The target was the co-chaperone DjlA N-terminal domain-containing protein: MSQKEKSLAHFQNLYLLAMADDKLEIEEKIFLTEITRKLGLSLEDVSPVIDNYKNLDMVIPETNEQRLHQLKDLVRMMVIDAQIHDDEYTICLRFAEKYGFSQGTLEGLIDQVIKEEKMN

The starting nanobody, numbered sequentially rather than by an antibody scheme, was: QVQLVESGGGLVQPGGSLRLSCAASGSGFYVKSMGWYRQAPGEQRESVASMERGGDTTYADSVKGRFTISRDNAKNTVALQMNSLKPEDTAVYYCHALIYRRGEYSDYWGQGTQVTVSS

Here is the predicted structure of the unmutated complex.
């Protein structure tokens, strides 16, 4: 996959998590905006995902390093409002399992992200 | 808010069995670990068994092979199957949970349930 295709896949998976209940909270919108900028994506690039997310499925990254990196970003978004919702946890666990990681790995990432947020 | 409610204690003869149950009730929280502590009169509270959300378990040496912890993450419940009970297992058993709320983990405790192992 090209770097742009990898970046779009990364955005797509985050957007699927954010839109799990068909609503986009302000904290999630801010996070997605920052990630779009970091990935070098334009609004034109992400519009097909935003317009069609109900017909899209997760894209599994090719390497374990990419999978772990993306799973950590999924966790960052999941905890963005300082709580963990059951529906979002279930989706993050599904991502972790599809990436070949254990629930224990997901738990470790959650702990890591919470610790990082507390330190600023 | 979050409450832990235990059940299942009682009086049993040596060699008998009991099953303790605990549920974390409420909303807006995430339970990282659940487990059991116990305290006998005149002693410090000690860890008996714990289970992480991911399935990892820890047991006190004195209960290994006799006690089994299990957990239902969807219901936020934990159970302790206690077999081959001995008089030294007599204590108040407390449910414990490590819960993420409002950006941090905190410890939560049940009110305790008495387990008495006596002839």
């Amino acid at each position: 996959m090209s770097q742009k295709e990898k970046s779009l896949a990364h955005f797509q998976n985050l957007y699927l998590l954010a839109m799990a209940d068909d609503k986009l909270e302000i904290e999630e919108k801010i996070f997605l905006t920052e990630i779009t900028r970091k990935l070098g994506l334009s609004l034109e690039d992400v519009s097909p995902v935003i317009d069609n997310y109900k017909n899209l499925d997760m894209v599994i990254p090719e390497t374990n390093e990419q999978r772990l990196h993306q799973l950590k970003d999924l966790v960052r978004m999941m905890v963005i409002d300082a709580q963990i919702h059951d529906d979002e946890y279930t989706i993050c666990l599904r991502f972790a399992e599809k990436y070949g990681f254990s629930q224990g790995t997901l738990e470790g990432l959650i702990d890591q992200v919470i610790k990082e947020e507390k330190m600023n | 808010q979050v409450q832990l409610v235990e059940s299942g204690g009682g009086l049993v003869q040596p060699g008998g069995s009991l099953r303790l149950s605990c549920a974390a009730s409420g909303s807006g929280f995430y339970v990282k670990s659940m487990g059991w502590y116990r305290q006998a009169p005149g002693e410090q509270r000690e860890s008996v068994a714990s289970m992480e959300r991911g399935g990892d378990t820890t047991y006190a040496d004195s209960v290994k092979g006799r006690f089994t912890i299990s957990r239902d993450n969807a219901k936020n419940t934990v159970a302790l199957q206690m077999n081959s009970l001995k008089p030294e297992d007599t204590a108040v058993y407390y449910c414990h949970a490590l819960i993420y709320r409002r950006g941090e983990y905190s410890d939560y405790w049940g009110q305790g349930t008495q387990v008495t192992v006596s002839s």

All structures and binding outcomes described here were predicted by computation, and none came from an assay.

The first mutant changed binder glycine 28 to asparagine in CDR1 and glycine 54 to alanine in CDR2. Gly28 had grazed target Gln83, and Gly54 target Gln103 and Glu107. Were the binder to take on both mutations, the predicted result would be improved binding. Ala54 packed against target Gln103, while Asn28 lightly touched Gln83 and His85. Either side chain may have supplied contact that glycine could not, and this mutant became the parent.

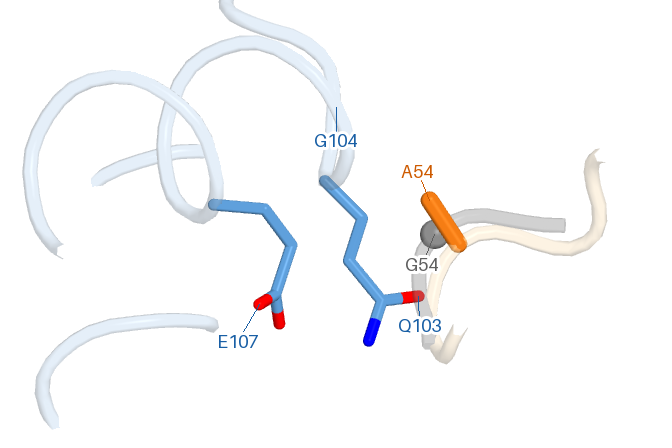
Glycine 54 to alanine beside target Gln103, Gly104 and Glu107, with the old residue gray, the new orange and the target blue. Throughout, dashed lines are the polar contacts of just the one model drawn; some don't hold up in repeat predictions, and the text doesn't count them.

Asparagine 28 to aspartate was then combined with tyrosine 100 to valine in CDR3. Asn28 had brushed target Gln83 and His85, whereas Tyr100 had rested on Ala82, Gln83, Ile84 and Ile114. The model suggested that the pair left affinity far lower than before. No reliable bound structure emerged, so the effects of the added charge and the missing ring could not be separated. The parent was kept.

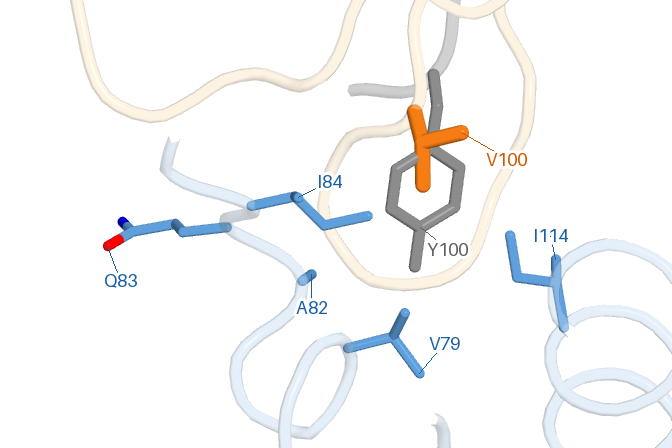
Tyrosine 100 to valine among target Ala82, Gln83, Ile84 and Ile114.

The next mutant carried phenylalanine 29 to methionine in CDR1 and glycine 103 to serine in CDR3. Phe29 had skimmed target Ile84 and Asp86, and Gly103 had shared a backbone hydrogen bond with target Ala82. The combination was a predicted loss for binding and was dropped. Those contacts survived, and binder Asn28 and Tyr30 even gained others, so the contacts did not explain the decline.

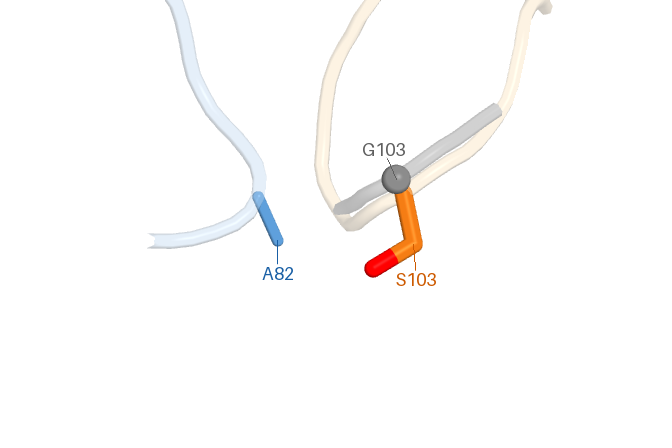
Glycine 103 to serine beside target Ala82.

Arginine 102 to methionine and glycine 103 to isoleucine altered neighboring CDR3 residues, both hydrogen-bonded through their backbones to that of target Ala82. This binder was computed to be a much weaker hit than the parent and was discarded. It could not be placed with confidence. A branched side chain at position 103 may have disturbed the close approach of the backbones.

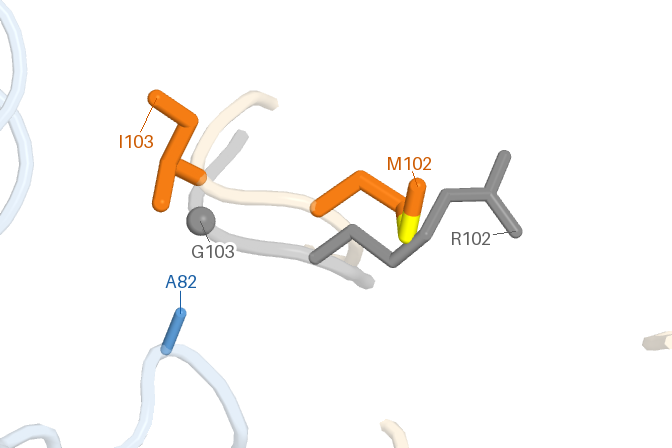
Glycine 103 to isoleucine and arginine 102 to methionine beside target Ala82.

Glycine 103 to serine returned alongside tyrosine 105 to proline, also in CDR3. Gly103 had bonded to target Ala82, while Tyr105 had hydrogen-bonded to target Asp111 and lain against Ile114. Had the parent adopted these mutations, the expected result would have been a large loss of binding. No dependable complex was obtained. Proline lacks the aromatic ring and hydroxyl and also restricts the backbone, which plausibly compounded any cost of the serine.

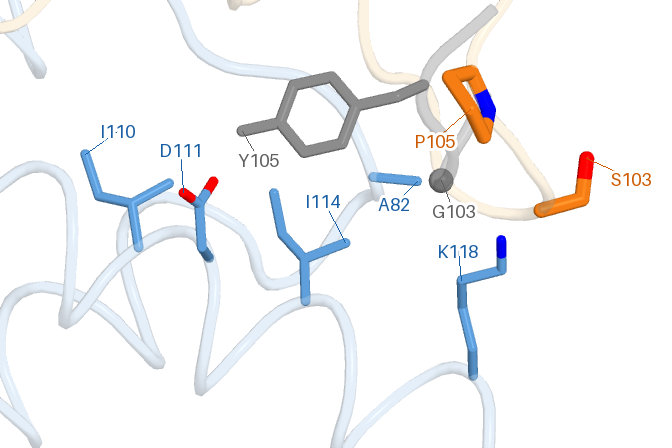
Glycine 103 to serine and tyrosine 105 to proline, with target Ala82, Asp111 and Ile114.

Another mutant joined arginine 53 to asparagine in CDR2 with tyrosine 105 to phenylalanine. Arg53 had leaned on target Tyr89 and Glu107, and Tyr105 had engaged target Asp111 and Ile114. The model put affinity far below that of the parent, which was retained. The binding geometry was uncertain, but removing a positive charge and a hydroxyl donor probably suited this acidic surface poorly.

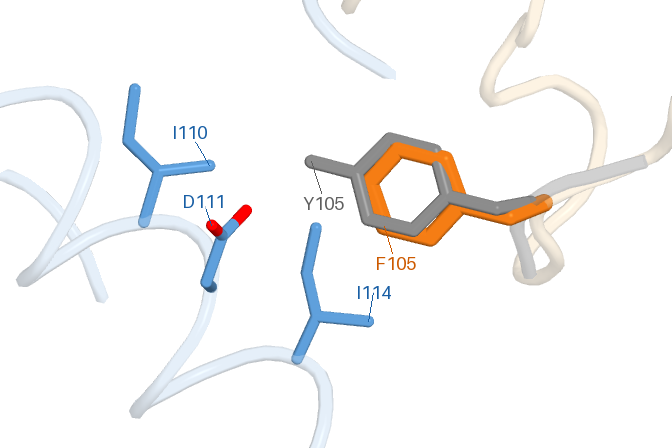
Tyrosine 105 to phenylalanine, laid onto the parent's pose, near target Ile110, Asp111 and Ile114.

Phenylalanine 29 to isoleucine was paired with glutamate 104 to aspartate in CDR3. Phe29 had made marginal contact with target Ile84 and Asp86, and Glu104 a salt bridge with target Lys118. The pair was a predicted gain for binding and was carried forward. Asp104 kept the bridge and also packed against Lys118, while Ile29 only grazed Asp86. The shorter acid may have held the lysine more snugly, although its contribution was not isolated.

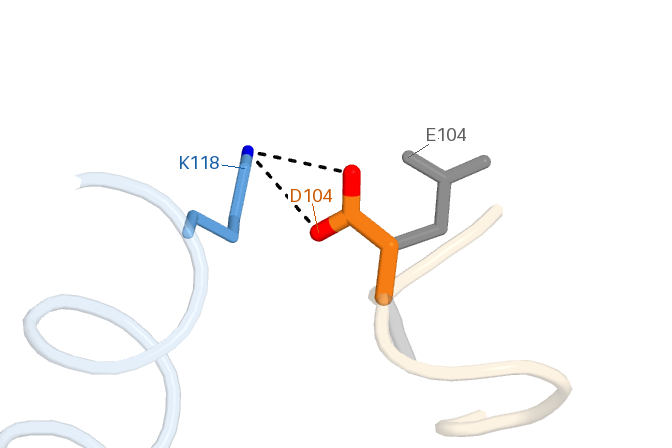
Glutamate 104 to aspartate beside target Lys118.

Arginine 102 to isoleucine and aspartate 104 to serine followed. Arg102 had bonded to the backbone of target Ala82, and Asp104 had paired with target Lys118. The resulting binder was modelled as a weaker hit than the parent and was set aside. Ile102 preserved the backbone bond, but Ser104 scarcely reached the lysine, making the lost salt bridge the likelier cause.

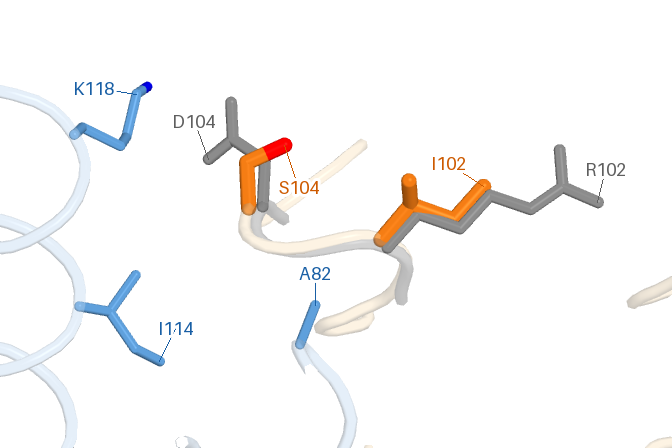
Aspartate 104 to serine and arginine 102 to isoleucine, with target Ala82, Ile114 and Lys118.

Valine 31 to isoleucine in CDR1 was tested with tyrosine 100 to valine. Val31 had no persistent contact with the target, while Tyr100 had covered target Ala82, Gln83, Ile84 and Ile114. Were the binder to acquire both, the predicted result would be a large improvement in binding. Ile31 likewise lacked a steady partner, and Val100 kept all those contacts except Ala82. Elsewhere, binder Asn28 gained hydrogen bonds to the backbone of target Asp86 and Asp87. A smaller residue at 100, altered packing around 31, or both may have let CDR1 settle closer. This mutant became the parent, although the same valine had fared badly alongside Asp28.

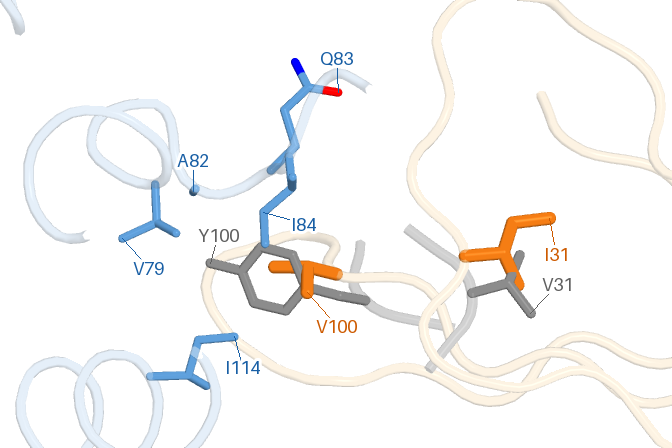
Tyrosine 100 to valine and valine 31 to isoleucine, with target Gln83, Ile84 and Ile114.

Lysine 32 to arginine in CDR1 came with glycine 103 to valine. Lys32 had formed a salt bridge with target Asp111, and Gly103 its backbone bond with target Ala82. The model suggested that these mutations left affinity far lower, and neither was kept. Arg32 bridged both target Glu107 and Asp111, but Val103 exchanged the Ala82 bond for contact with target Glu117. Binder Val100 and Tyr105 also lost their packing against Gln83 and Asp111, respectively. Displacement of CDR3 probably outweighed the additional charge pairing.

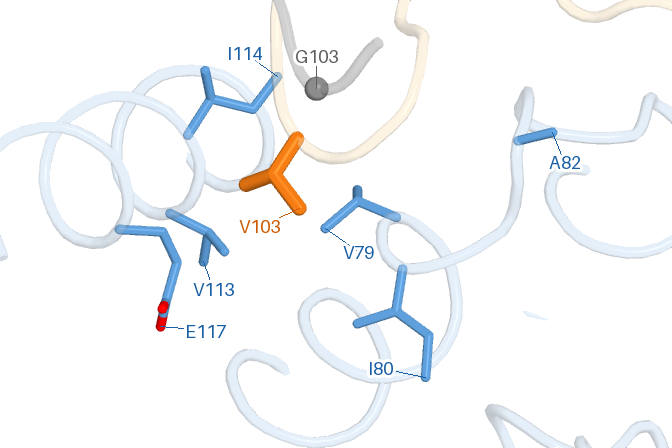
Glycine 103 to valine near target Ala82, Ile114 and Glu117.

Arginine 102 to tyrosine was next combined with tyrosine 105 to phenylalanine. Arg102 had bonded to the backbone of target Ala82, while Tyr105 had hydrogen-bonded to target Asp111 and packed against it and Ile114. The combination was a computed loss for binding, so the parent stood. Tyr102 maintained the backbone bond, whereas Phe105 retained only Ile114. This pointed to the hydroxyl of Tyr105 as a useful partner for the target's carboxylate.

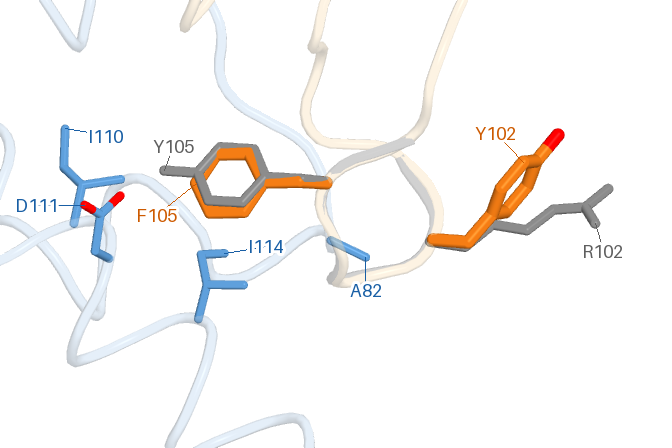
Tyrosine 105 to phenylalanine and arginine 102 to tyrosine, with target Ala82, Asp111 and Ile114.

A further mutant carried arginine 53 to leucine and glycine 103 to methionine. In the parent, Arg53 formed a salt bridge with target Asp86 and lay against Tyr89 and Glu107, while Gly103 bonded to target Ala82. This binder was predicted to be a far weaker hit and was not retained. No trustworthy pose was found, though lost charge pairing and crowding near Ala82 were both plausible causes.

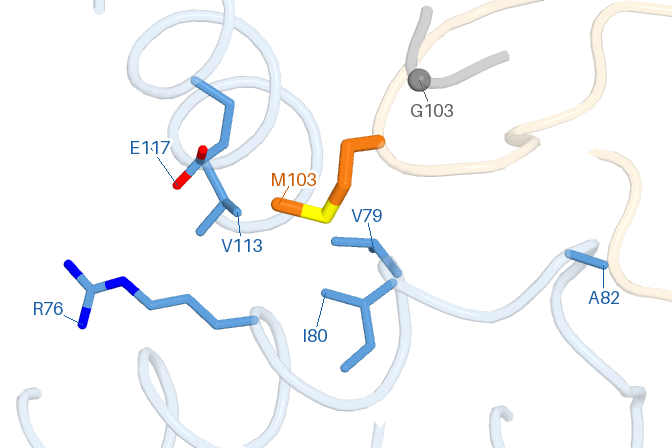
Glycine 103 to methionine near target Val79, Ala82 and Glu117.

Lysine 32 to histidine and arginine 53 to glycine replaced the binder's salt-bridge partners for target Asp111 and Asp86, respectively. Had the parent taken on both, binding would have been expected to fall sharply. The mutant gave no convincing complex and was dropped. Histidine is mostly neutral and glycine has no side chain, so the binder probably lost much of its attraction to these acids.

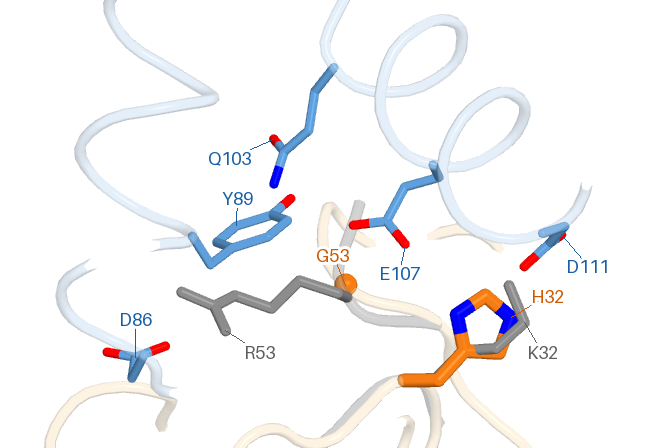
Lysine 32 to histidine and arginine 53 to glycine, laid onto the parent's pose, with target Asp86, Tyr89, Glu107 and Asp111.

Tyrosine 30 to leucine in CDR1 was accompanied by valine 100 to phenylalanine. Tyr30 had packed against target Ile84, Tyr89 and Glu107, hydrogen-bonding to Glu107 and the Ile84 backbone. Val100 had touched target Gln83, Ile84 and Ile114. The model indicated much lower affinity than before, and the parent was kept. Leu30 contacted target Ile84, Asp86 and Tyr89 without those bonds, and Phe100 additionally reached Val79 and Ala82. Binder Arg53 and Tyr105 lost packing against Glu107 and Asp111, respectively. Broader hydrophobic contact apparently did not compensate for the interactions surrendered.

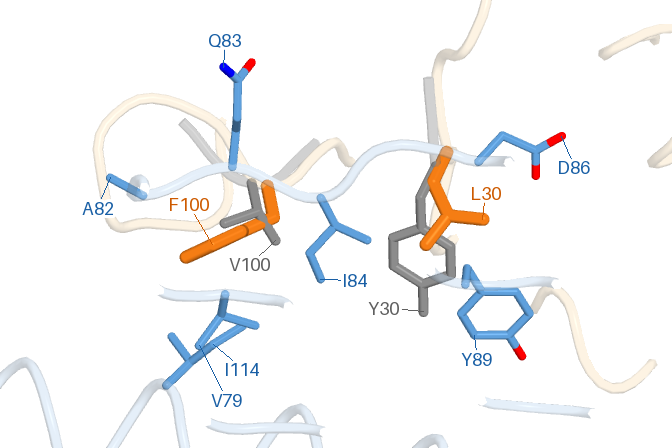
Tyrosine 30 to leucine and valine 100 to phenylalanine, with target Val79, Ile84, Tyr89 and Ile114.

Asparagine 28 to aspartate was then tried with valine 100 to tyrosine. Asn28 had rested on target His85 and Asp87 and hydrogen-bonded to Asp86 and Asp87, while Val100 had sat against target Gln83, Ile84 and Ile114. The pair was a predicted loss for binding and was not adopted. Tyr100 regained target Ala82, but Asp28, although bonded to His85 and Asp86, lost Asp87 and brought its negative charge close to Asp86. The backbone bond of binder Tyr30 and the salt bridge of Arg53 also disappeared. Repulsion, renewed bulk at 100, or both may have unseated these loops.

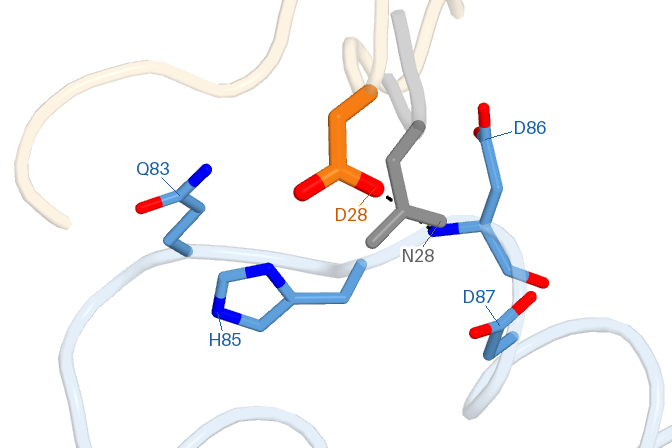
Asparagine 28 to aspartate beside target His85, Asp86 and Asp87.

Isoleucine 29 to leucine was combined with glycine 103 to alanine. Ile29 had lightly touched target Ile84 and Asp86, and Gly103 had bonded to target Ala82. The binder with both was computed to be a far weaker hit than the parent and was discarded. Leu29 made the same faint contacts, but Ala103 lost the backbone bond, and binder Asn28 lost its hydrogen bonds to target Asp87. Even a methyl group at 103 may have been enough to shift the binder.

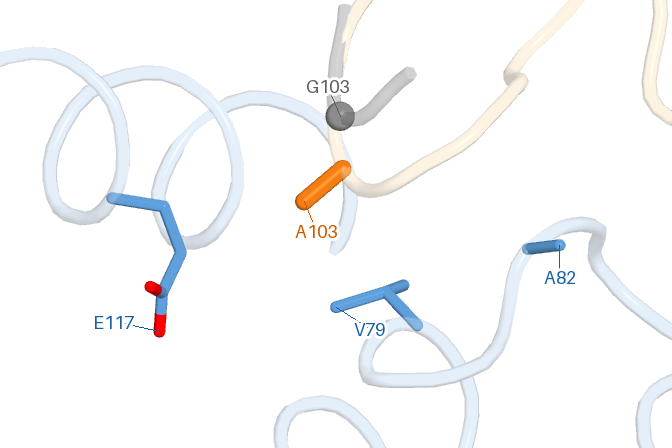
Glycine 103 to alanine near target Val79, Ala82 and Glu117.

The best design was therefore the ninth mutant, which had a confidently modelled interface and was predicted to bind far better than the starting nanobody. It carried glycine 28 to asparagine, phenylalanine 29 to isoleucine, valine 31 to isoleucine, glycine 54 to alanine, tyrosine 100 to valine and glutamate 104 to aspartate.

Its sequence was: QVQLVESGGGLVQPGGSLRLSCAASGSNIYIKSMGWYRQAPGEQRESVASMERAGDTTYADSVKGRFTISRDNAKNTVALQMNSLKPEDTAVYYCHALIVRRGDYSDYWGQGTQVTVSS

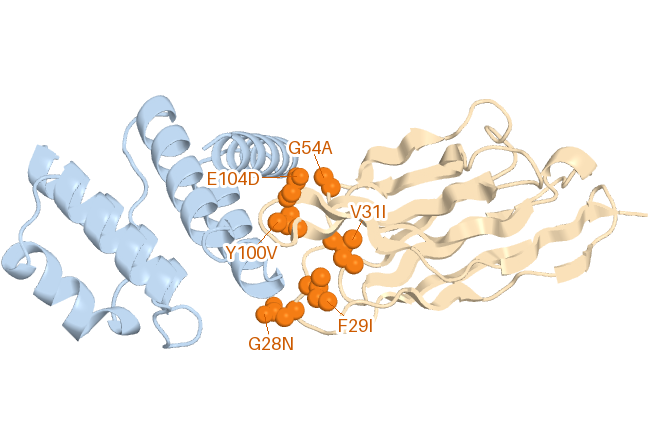
The final complex, with the target pale blue, the binder pale orange and the side chains that differ from the start as orange spheres.

The predictions favored a binder that hydrogen-bonded to the target backbone between Ala82 and Asp87, through Asn28, Tyr30 and the main chain of residues 102 and 103. Around these bonds they favored complementary charges, with binder Lys32 facing target Asp111, Arg53 facing Asp86 and Asp104 facing Lys118. Tyrosines at binder positions 30 and 105 combined packing with hydrogen bonds to target Glu107 and Asp111. Small nonpolar residues completed the fit, with Ala54 against target Gln103 and Val100, in the company of Ile31, against target Ile84 and Ile114.

Because the mutations came in pairs, the preferences of individual positions remained inferences. The predictions nevertheless argued against placing an acid at binder position 28, removing the charges at 32, 53 or 104, or replacing Tyr30 or Tyr105. Most consistently they favored keeping glycine at 103, since every mutant with a side chain there was predicted to bind less well than its parent.